# Side-chain swaps in an antibody Fv against a DUF1922 domain-containing protein

The target was an archaeal DUF1922 domain-containing protein: MARLKFKKKCNICKDEWVIVHPREYTICTKCHMKQIFSEEITAKKYEFLNISKRLYEQSRFLRNIRQAYLMYKNLTAKQISAFKDTVKKVKEGKDDSE

The starting Fv, numbered sequentially along each chain, was: VH: EVQLVESGGGLVQPGGSLRLSCAASEFTFSNSAMSWVRQAPGKGLEWVSVINYKNKTRYADSVKGRFTISRDNSKNTLYLQMNSLRAEDTGVYYCARLFVQILKYWGQGTLVTVSS VL: DIQMTQSPSSLSASVGDRVTITCQASQDIWYDLNWYQQKPGKAPKLLIFDASKLQTGVPSRFSASGSGTDFTFTISSLQPEDIATYYCHQSRYYPQTFGQGTRLEIK

Backbone model:
Amino acid sequence: MARLKFKKKCNICKDEWVIVHPREYTICTKCHMKQIFSEEITAKKYEFLNISKRLYEQSRFLRNIRQAYLMYKNLTAKQISAFKDTVKKVKEGKDDSE
Amino acid sequence: EVQLVESGGGLVQPGGSLRLSCAASEFTFSNSAMSWVRQAPGKGLEWVSVINYKNKTRYADSVKGRFTISRDNSKNTLYLQMNSLRAEDTGVYYCARLFVQILKYWGQGTLVTVSS
Amino acid sequence: DIQMTQSPSSLSASVGDRVTITCQASQDIWYDLNWYQQKPGKAPKLLIFDASKLQTGVPSRFSASGSGTDFTFTISSLQPEDIATYYCHQSRYYPQTFGQGTRLEIK
């Protein structure tokens, strides 16, 4: 059974329709990219986040991890592992990104 | 680290005008949402206005029609044009940068006094 | 507009005491509740975001919990440097709104 999703306008630009789960913040890919590329990531431990913008555009999960780092300046080992796994899947064309 | 420096505060008569500036550095200003928050003497914080990266704006009802938030991305500067000033507009005005809709980074504020 | 009701308005406590401040939203704001510390003459500083997450560099004696409409902020063992006014803030809806503040003093 497919999970229930909603079509709502992006909360930032108000121009783009986005399909979201009930509790997800409604943000389009373009606006999300602007948000997560508003700061550089320079900490050596987190250099693995400095992947191409194209990969981030293809995966909301990757964007969410970068956002979490920028907000908290830290990631859990589980988040790091999941990020790296998802990067591999996106490069192979296996990840479902919007 | 993110830096925000407000300027342009001062003493002004009721009905007068004043323009505040906020110089921003150490982040990509053009990608960021910015806000003004004020605080009357001895009182709490009041959100005033926001401008996002697409220049969409919102205002508190108390200032709507009198204040205009704007930005100049070439100068990394946020502005607040305040017209028809009233005594109740007196306070410290903070520039703030939003991240994920949260007022995460704040300047040190500039004082506006509206008094006859 | 979302009204944020913060309690108490002021409070005096001794070093080492547990301090609790509450905040109630007039509508469901999910987890979009943040806590700020403002020391006299200074700008507010973000301590806690998303109801319970400590900002980097914030001492572990600070904590918070809650969701929906009812939120709690706690200092487990009050220190002299914690003299400040504390504000809750909802960031889910515009206009964004703050509680009226809790002025904390040390006896």
């Amino acid at each position: 059974m497919a999970r229930l999703k909603f079509k709502k306008k992006c909360n930032i630009c108000k121009d783009e329709w986005v399909i979201v789960h009930p509790r997800e913040y409604t943000i389009c890919t373009k606006c999300h990219m602007k948000q997560i590329f508003s700061e550089e990531i320079t900490a050596k431990k987190y250099e693995f986040l400095n992947i191409s913008k194209r990969l981030y555009e293809q995966s909301r999960f990757l964007r969410n991890i970068r956002q979490a780092y920028l907000m908290y300046k830290n990631l859990t080992a589980k988040q790091i592992s999941a990020f790296k796994d998802t990067v591999k899947k996106v490069k192979e064309g296996k990840d479902d990104s919007e | 680290e993110v830096q925000l420096v407000e300027s342009g505060g001062g003493l002004v008569q009721p009905g007068g005008s004043l323009r505040l500036s906020c110089a921003a550095s150490e982040f990509t200003f053009s990608n960021s949402a910015m806000s003004w928050v004020r605080q009357a003497p001895g009182k709490g914080l009041e959100w005033v206005s926001v401008i996002n990266y697409k220049n969409k704006t919102r205002y508190a009802d108390s200032v709507k029609g009198r204040f205009t938030i704007s930005r100049d991305n070439s100068k990394n500067t946020l502005y607040l044009q305040m017209n028809s000033l009233r005594a109740e507009d007196t306070g410290v005005y903070y520039c703030a940068r939003l991240f994920v809709q949260i007022l995460k980074y704040w300047g040190q504020g500039t004082l506006v006094t509206v008094s006859s | 507009d979302i009204q944020m009701t913060q309690s108490p308005s002021s409070l005096s406590a001794s070093v080492g005491d547990r301090v609790t401040i509450t905040c109630q939203a007039s509508q469901d704001i999910w987890y979009d509740l943040n806590w700020y510390q403002q020391k006299p003459g200074k700008a507010p500083k973000l301590l806690i975001f998303d109801a319970s997450k400590l900002q980097t560099g914030v001492p572990s004696r600070f904590s918070a919990s809650g969701s929906g409409t009812d939120f709690t902020f706690t200092i487990s063992s009050l220190q002299p440097e914690d003299i400040a006014t504390y504000y809750c803030h909802q960031s889910r809806y515009y206009p964004q709104t703050f509680g009226q503040g809790t002025r904390l003093e040390i006896k």

All structures and binding effects here were predicted by computer, and none was measured.

## CDR-H3 and nearby loops

Round 1 combined H:Y53V and H:V100I (H: and L: mark the heavy and light chains, and unprefixed residues are the target's). H:Y53 had rested against I12, C31 and K34, and H:V100 against Q67. The predicted effect on binding was strongly negative, so the starting design remained the incumbent. H:I100 added Y25 and Q35, but H:V53 only grazed K34, and H:F99 lost Q35. A valine probably could not span the patch that the ring had covered, although either swap could have contributed.

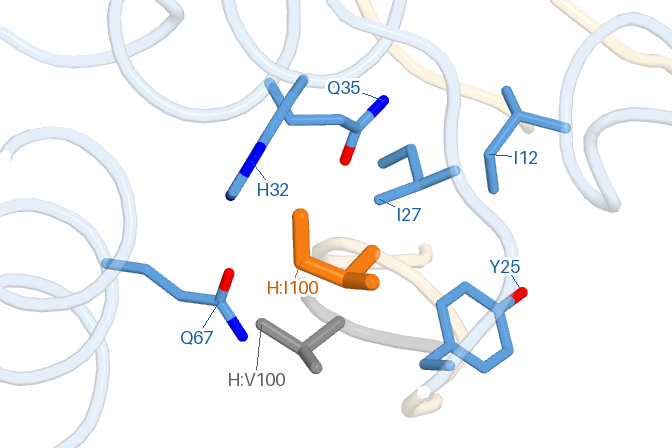
H:V100I near the target's Y25, Q35 and Q67, with the old side chain in gray, the new one in orange and target residues in blue. Here and below, any dashes link polar atoms that lie close in one sampled model; the discussion ignores those that don't recur across predictions.

Round 2 tried H:R97S with H:Y105R. H:R97 had hydrogen-bonded to S38 and formed a salt bridge with E39, which H:Y105 also hydrogen-bonded. In predicted binding, the incumbent had a large advantage. Neither new residue held a steady contact. H:K104 picked up a salt bridge to E39, but that apparently could not make up for losing both original partners of the acid.

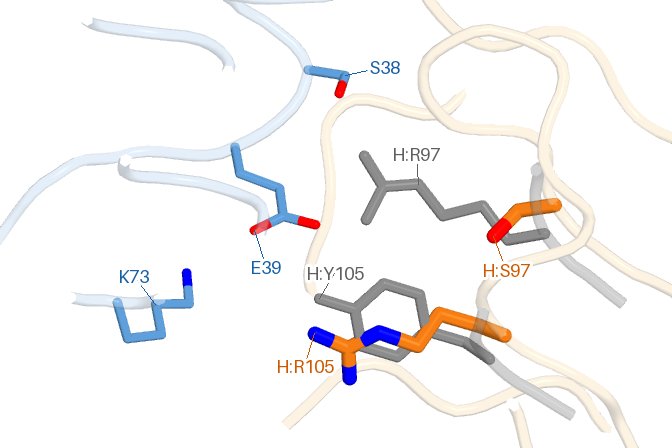
H:R97S and H:Y105R with the target's S38, E39 and K73.

Round 3 made L:L54W, at a CDR-L2 position that only brushed Y72. The complex was predicted to form about as readily, and the swap was not kept. Tryptophan was just as marginal to Y72, so its extra surface seemed to have nothing to cover.

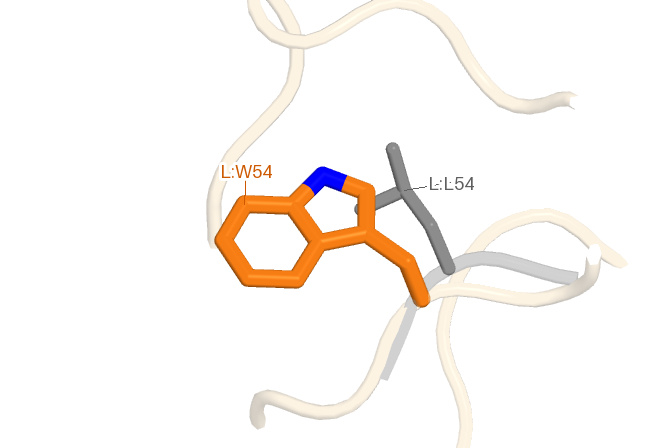
L:L54W, with no target residue close enough to be drawn.

## CDR-H1, CDR-H2 and the S38–E39 loop

Round 4 tested H:T28I in CDR-H1. The threonine had leaned on S38 and shared a backbone-to-backbone hydrogen bond with it. The predicted effect on binding was positive, and this became the incumbent. Isoleucine kept the same contacts, so they do not explain the gain. Both residues are beta-branched, and the larger, nonpolar one may have fitted more snugly while holding the backbone in place.

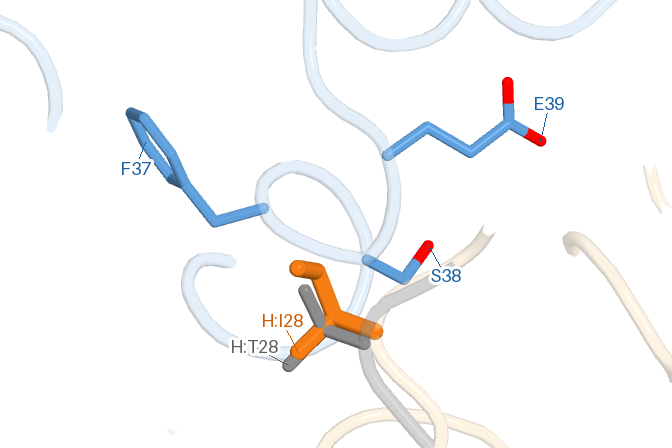
H:T28I beside the target's F37, S38 and E39.

Round 5 made H:R97H, replacing the arginine that engaged S38 and E39. Against the incumbent, predicted binding was roughly a tie, and the arginine stayed. Histidine only skimmed S38. Across the site, H:K56 gained a salt bridge to D15 and H:R58 reached N11 and K14, while H:Y53 lost I12 and H:K54 lost C13. This reshuffling may have offset the missing E39 salt bridge.

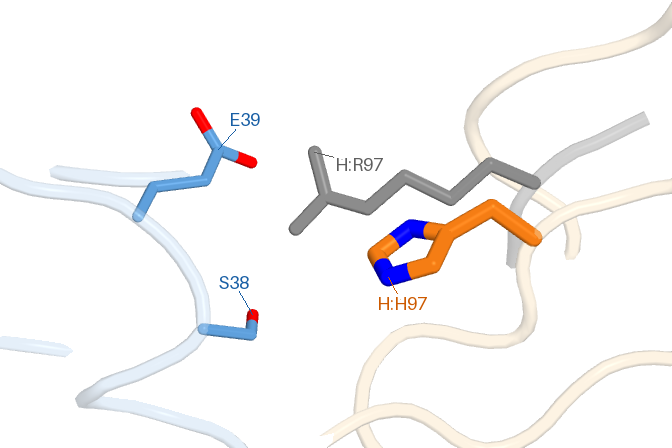
H:R97H with the target's S38 and E39.

Round 6 paired H:N52H and H:K54Y in CDR-H2. H:N52 had hydrogen-bonded to the I12 backbone, and H:K54 had lain against C13. The modelled complex formed about as readily, so neither was adopted. H:H52 traded the hydrogen bond for packing against I12, and H:Y54 settled against K30, C31 and K34. H:I102 lost M71 and H:Y105 lost E39, so gains and losses plausibly cancelled.

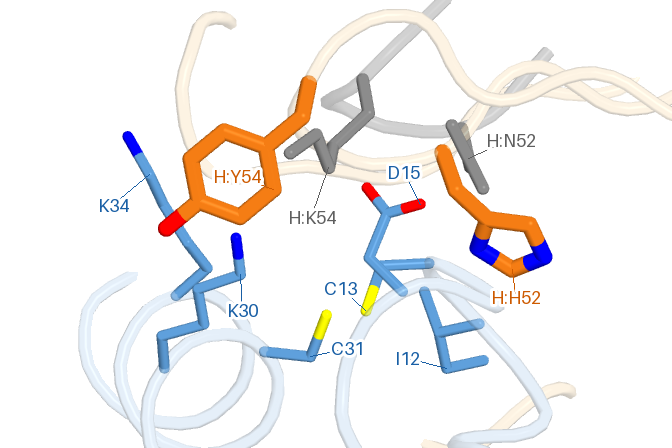
H:N52H and H:K54Y among the target's I12, C13, D15, K30, C31 and K34.

Round 7 combined H:S32D with H:I102V. H:S32 had been at the fringe of S38, while H:I102 had sat against M71. The computed effect on binding was negative, and the pair was dropped. The aspartate only grazed Q35 and S38, and the shorter valine scarcely reached M71. An unpaired charge at the interface and weaker hydrophobic contact were both plausible costs, which this round could not separate.

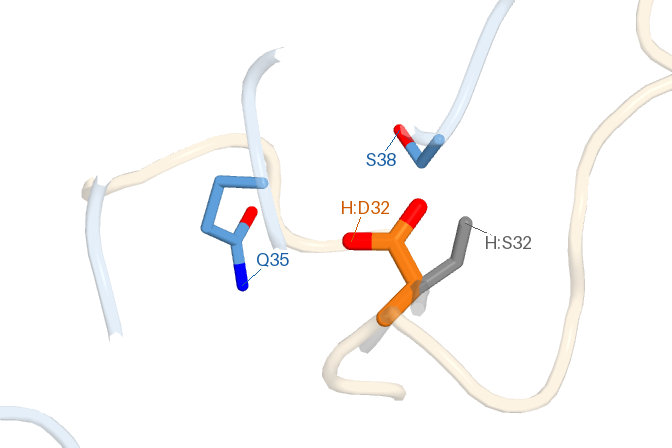
H:S32D near the target's Q35 and S38.

## CDR-H3 and the surface around Y25

Round 8 tested H:V100I alone, where the valine had touched Q67. The advantage in predicted binding went to the incumbent. Isoleucine reached Y25, I27 and Q35 as well as Q67, and its backbone hydrogen-bonded to Q35. However, H:F99 lost Q35 and H:I102 lost M71. In this background, the extra methylene may have made its contacts at the neighbours' expense.

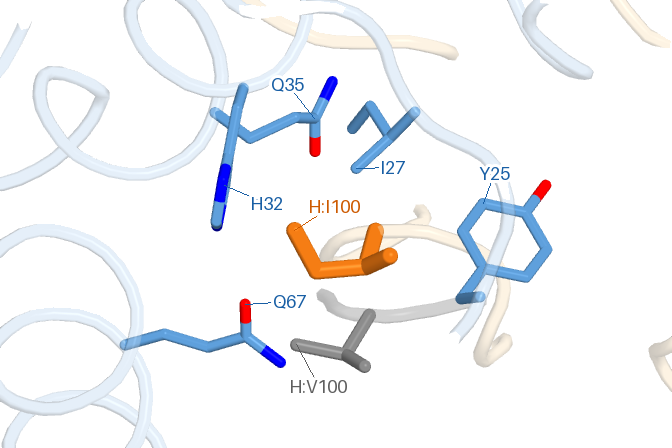
H:V100I with the target's Y25, I27, Q35 and Q67.

Round 9 made H:R97V, again removing the arginine's bonds to S38 and E39. The complex was expected to form about as readily, and the incumbent stood. Valine had no stable target contact, but the CDR-H2 rearrangement seen with histidine returned and may again have compensated.

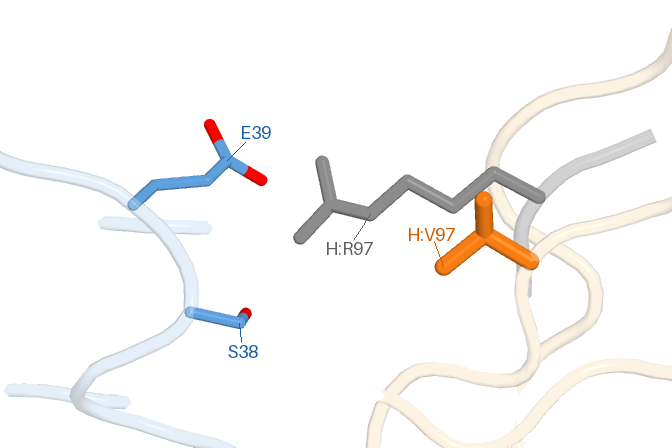
H:R97V beside the target's S38 and E39.

Round 10 tried H:R97L at the same position facing S38 and E39. The predicted effect on binding was negative, so it was discarded. Leucine also made no lasting contact, and H:K104 now lay near the like-charged K73. The CDR-H2 gains seen with histidine and valine were absent, which suggested that the arginine was dispensable only when the rest of the interface adjusted.

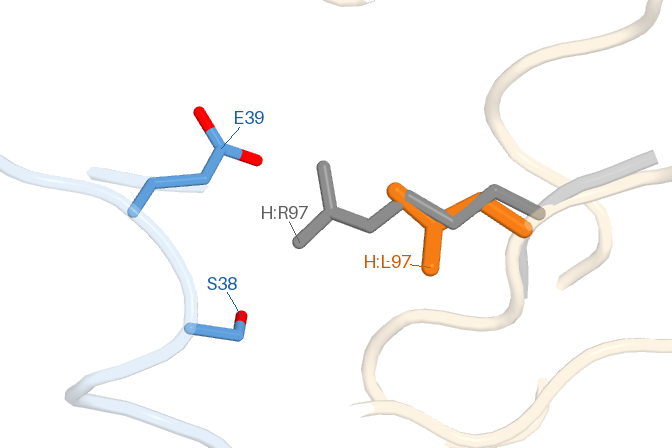
H:R97L beside the target's S38 and E39.

Round 11 combined H:R58Y and H:Q101L. H:R58 had been close to the similarly positive K14, and H:Q101 had rested on Y25. In predicted binding, the variant had the advantage and became the incumbent, carrying H:T28I with it. H:Y58 only brushed C13 and K14, but the like-charge pairing was gone. H:L101 lay against N11 and I12, the latter a natural partner for an aliphatic side chain. H:V100 gained Q35, and H:K56 bonded to the C13 backbone and D15, although those H:K56 contacts had also appeared in losing variants. Less repulsion and better hydrophobic packing were both reasonable explanations, and neither swap was tested alone.

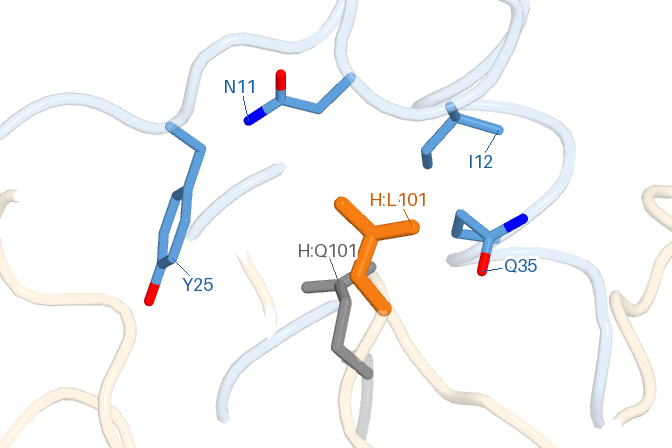
H:Q101L with the target's N11, I12, Y25 and Q35.

## The light-chain edge and the heavy-chain loops

Round 12 paired H:F27V with L:R92G. H:F27 had only skirted S38 and E39, whereas L:R92, in CDR-L3, had hydrogen-bonded to T26. The complex was predicted to form far less readily, and both were rejected. H:V27 just reached S38, L:G92 just reached N11, and H:K56 lost its bonds to C13 and D15. Besides removing the T26 bond, glycine may have loosened CDR-L3, and the small valine may have supported CDR-H1 poorly.

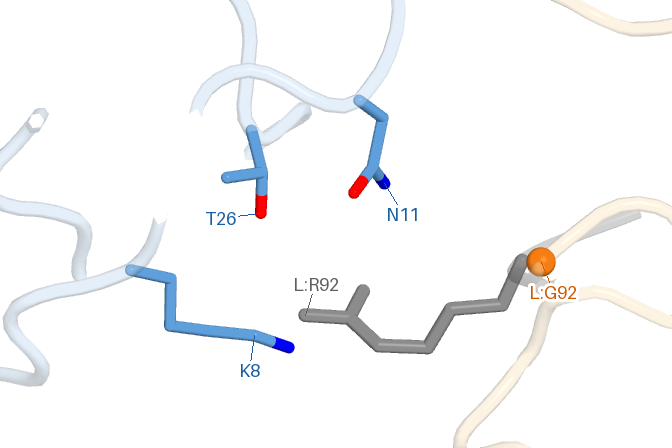
L:R92G near the target's K8, N11 and T26.

Round 13 revisited H:V100I. By now the valine touched Y25, Q35 and Q67 and had its own backbone hydrogen bond to Q35. The predicted effect on binding was about neutral, so valine stayed. Isoleucine reproduced those contacts, and H:I102 again lost M71. Unlike in round 8, H:F99 kept Q35, which may be why the same swap was tolerated here.

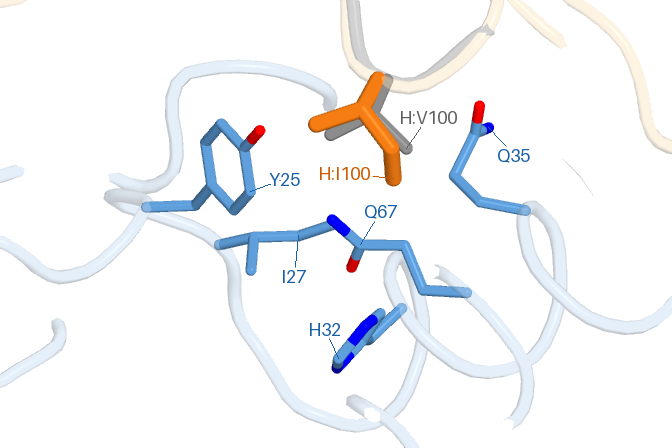
H:V100I among the target's Y25, Q35 and Q67.

Round 14 combined H:V100E and L:R92D, replacing the valine set among Y25, Q35 and Q67 and the arginine bonded to T26. The incumbent had a large advantage in predicted binding. The variant could not be placed reliably on the target, so its contacts were unknown. Burying a carboxylate where valine had fitted would probably be costly, but the charge reversal at L:R92 could also have mattered.

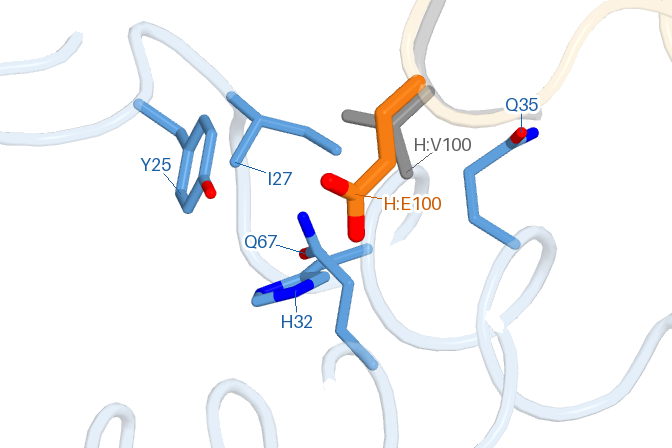
H:V100E laid onto the earlier design's pose, with the target's Y25, Q35 and Q67.

Round 15 tried L:Y31S with L:L54I. L:Y31 had both lain against R23 and hydrogen-bonded to it, while L:L54 hardly met Y72. The modelled complex formed about as readily, and the incumbent was retained. Serine had no steady contact, and isoleucine remained peripheral. The R23 interaction therefore seemed to contribute little, perhaps because water can readily satisfy an arginine at the rim.

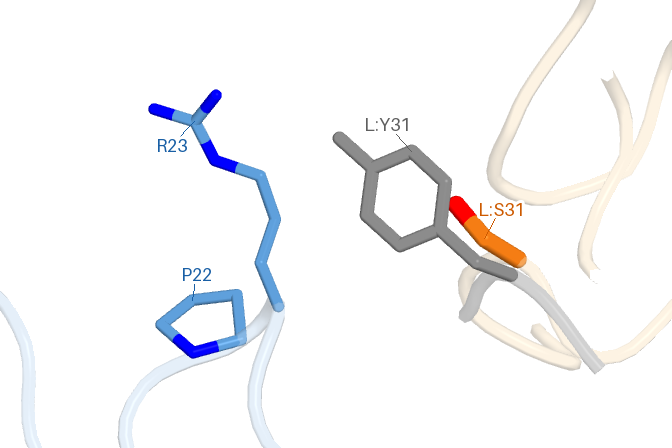
L:Y31S near the target's P22 and R23.

Round 16 combined H:F27L, at the margin of S38 and E39, with H:V100I, at the position contacting Y25, Q35 and Q67. The computed effect on binding was roughly neutral, and neither was kept. H:L27 grazed S38, and H:I100 matched valine's contacts. H:R97 gained a bond to the S38 backbone while H:Y105 lost its bond to E39. A fairly large aliphatic residue thus appeared able to stand in for H:F27.

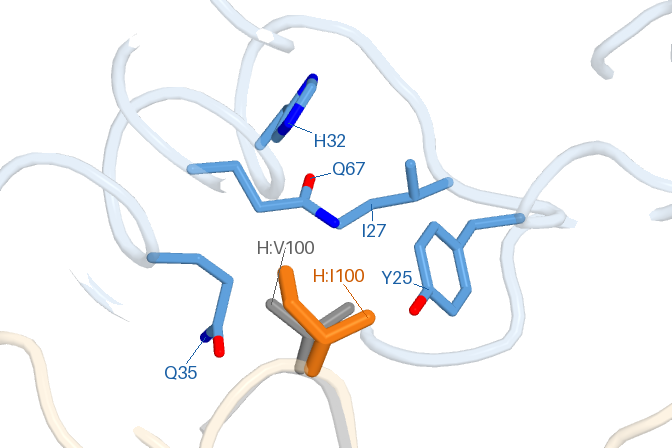
H:V100I with the target's Y25, Q35 and Q67.

Round 17 paired L:Q55M and L:R92Q. L:Q55 had hydrogen-bonded to the M71 backbone, and L:R92 to T26. Predicted binding was close to a tie, leaving the incumbent in place. Both bonds disappeared, as did the one from L:Y31 to R23. L:M55 only brushed M71, and L:Q92 only brushed K8 and N11. H:K104 was no longer close to K73, which may have helped. Since the T26 bond could be spared here, its loss alone probably did not explain rounds 12 and 14.

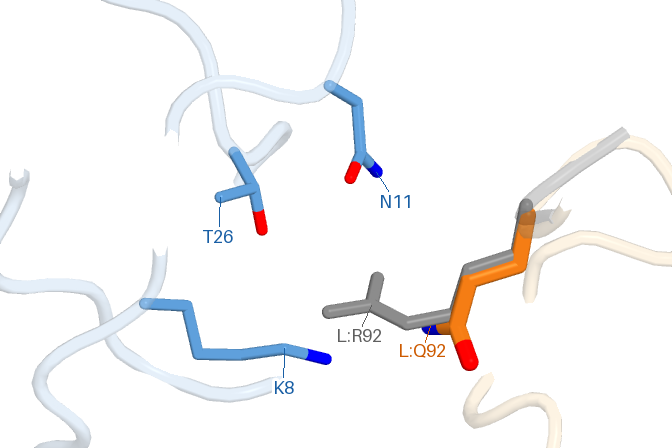
L:R92Q near the target's K8, N11 and T26.

Round 18 combined H:K54Y and H:F99Y. H:K54 had touched C13 and formed a salt bridge with D15, and H:F99 had nestled against Q35, Q67, L70 and M71. The complex was predicted to form about as readily, so the incumbent stayed. H:Y54 covered C13, K30 and C31 but gave up the salt bridge. H:Y99 kept Q67, L70 and M71, exchanged Q35 for Y25 and hydrogen-bonded to the Q67 backbone. H:I102 lost M71 and H:K104 lost its bond to L70, so this looked like another even trade.

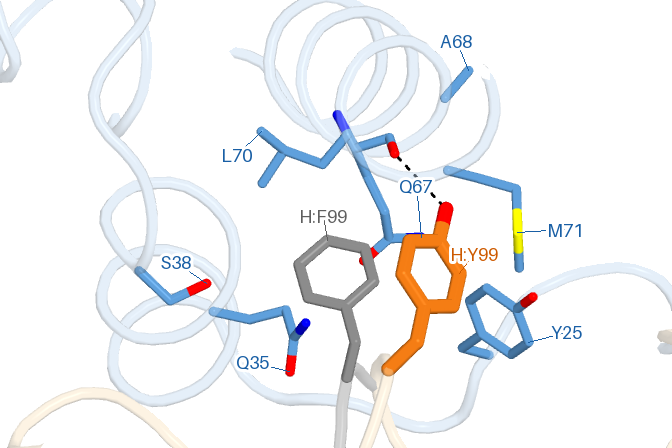
H:F99Y with the target's Y25, Q35, Q67, L70 and M71.

## The whole interface

The best design was the round 11 variant, carrying H:T28I, H:R58Y and H:Q101L. It was predicted to bind far better than the start, and its interface was modelled with confidence.

Its sequence was: VH: EVQLVESGGGLVQPGGSLRLSCAASEFIFSNSAMSWVRQAPGKGLEWVSVINYKNKTYYADSVKGRFTISRDNSKNTLYLQMNSLRAEDTGVYYCARLFVLILKYWGQGTLVTVSS VL: DIQMTQSPSSLSASVGDRVTITCQASQDIWYDLNWYQQKPGKAPKLLIFDASKLQTGVPSRFSASGSGTDFTFTISSLQPEDIATYYCHQSRYYPQTFGQGTRLEIK

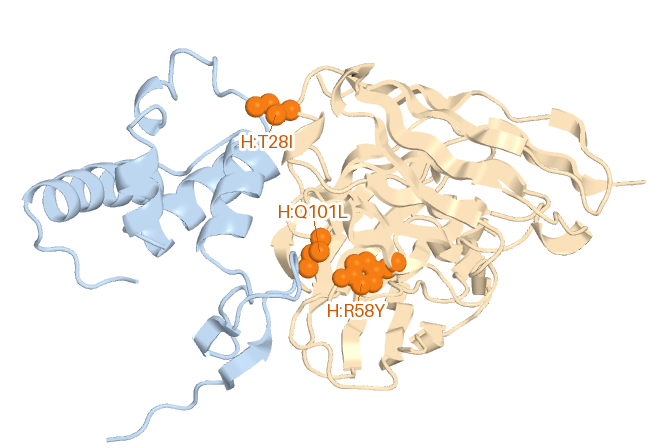
The whole final complex, with the target in pale blue, the binder in pale orange and the side chains that differ from the start as orange spheres.

## What this target wants from a binder

The predictions favored a largely nonpolar CDR-H3 tip. That meant an aromatic ring at H:F99 against Q67, L70 and M71, a compact side chain at H:V100 among Y25, Q35 and Q67, and H:I102 reaching M71. H:I100 never improved on valine, despite sometimes touching more of the target. H:K104, L:F49 and L:T56 completed the contacts around M71 and Y72.

Around N11 to D15, the favored combination was leucine at H:L101 against I12 and an uncharged H:Y58 near K14. The best design also kept the H:Y53 ring over I12, C31 and K34, with H:K54 and H:K56 paired with D15. At S38, the predictions preferred isoleucine to threonine at H:I28, with the backbone hydrogen bond intact. H:R97 and H:Y105 supplied polar partners for E39, and although some replacements for the arginine tied, none beat it. The light-chain contacts with R23 and T26 appeared more forgiving.

The predictions disfavored leucine at H:R97 and replacing H:R97 and H:Y105 together. They also went against pairs of swaps that shrank H:Y53 or H:I102, put acids at H:S32, H:V100 or L:R92, or combined H:F27V with L:R92G. Those warnings apply to the pairs as tested, since the share of each swap was not resolved.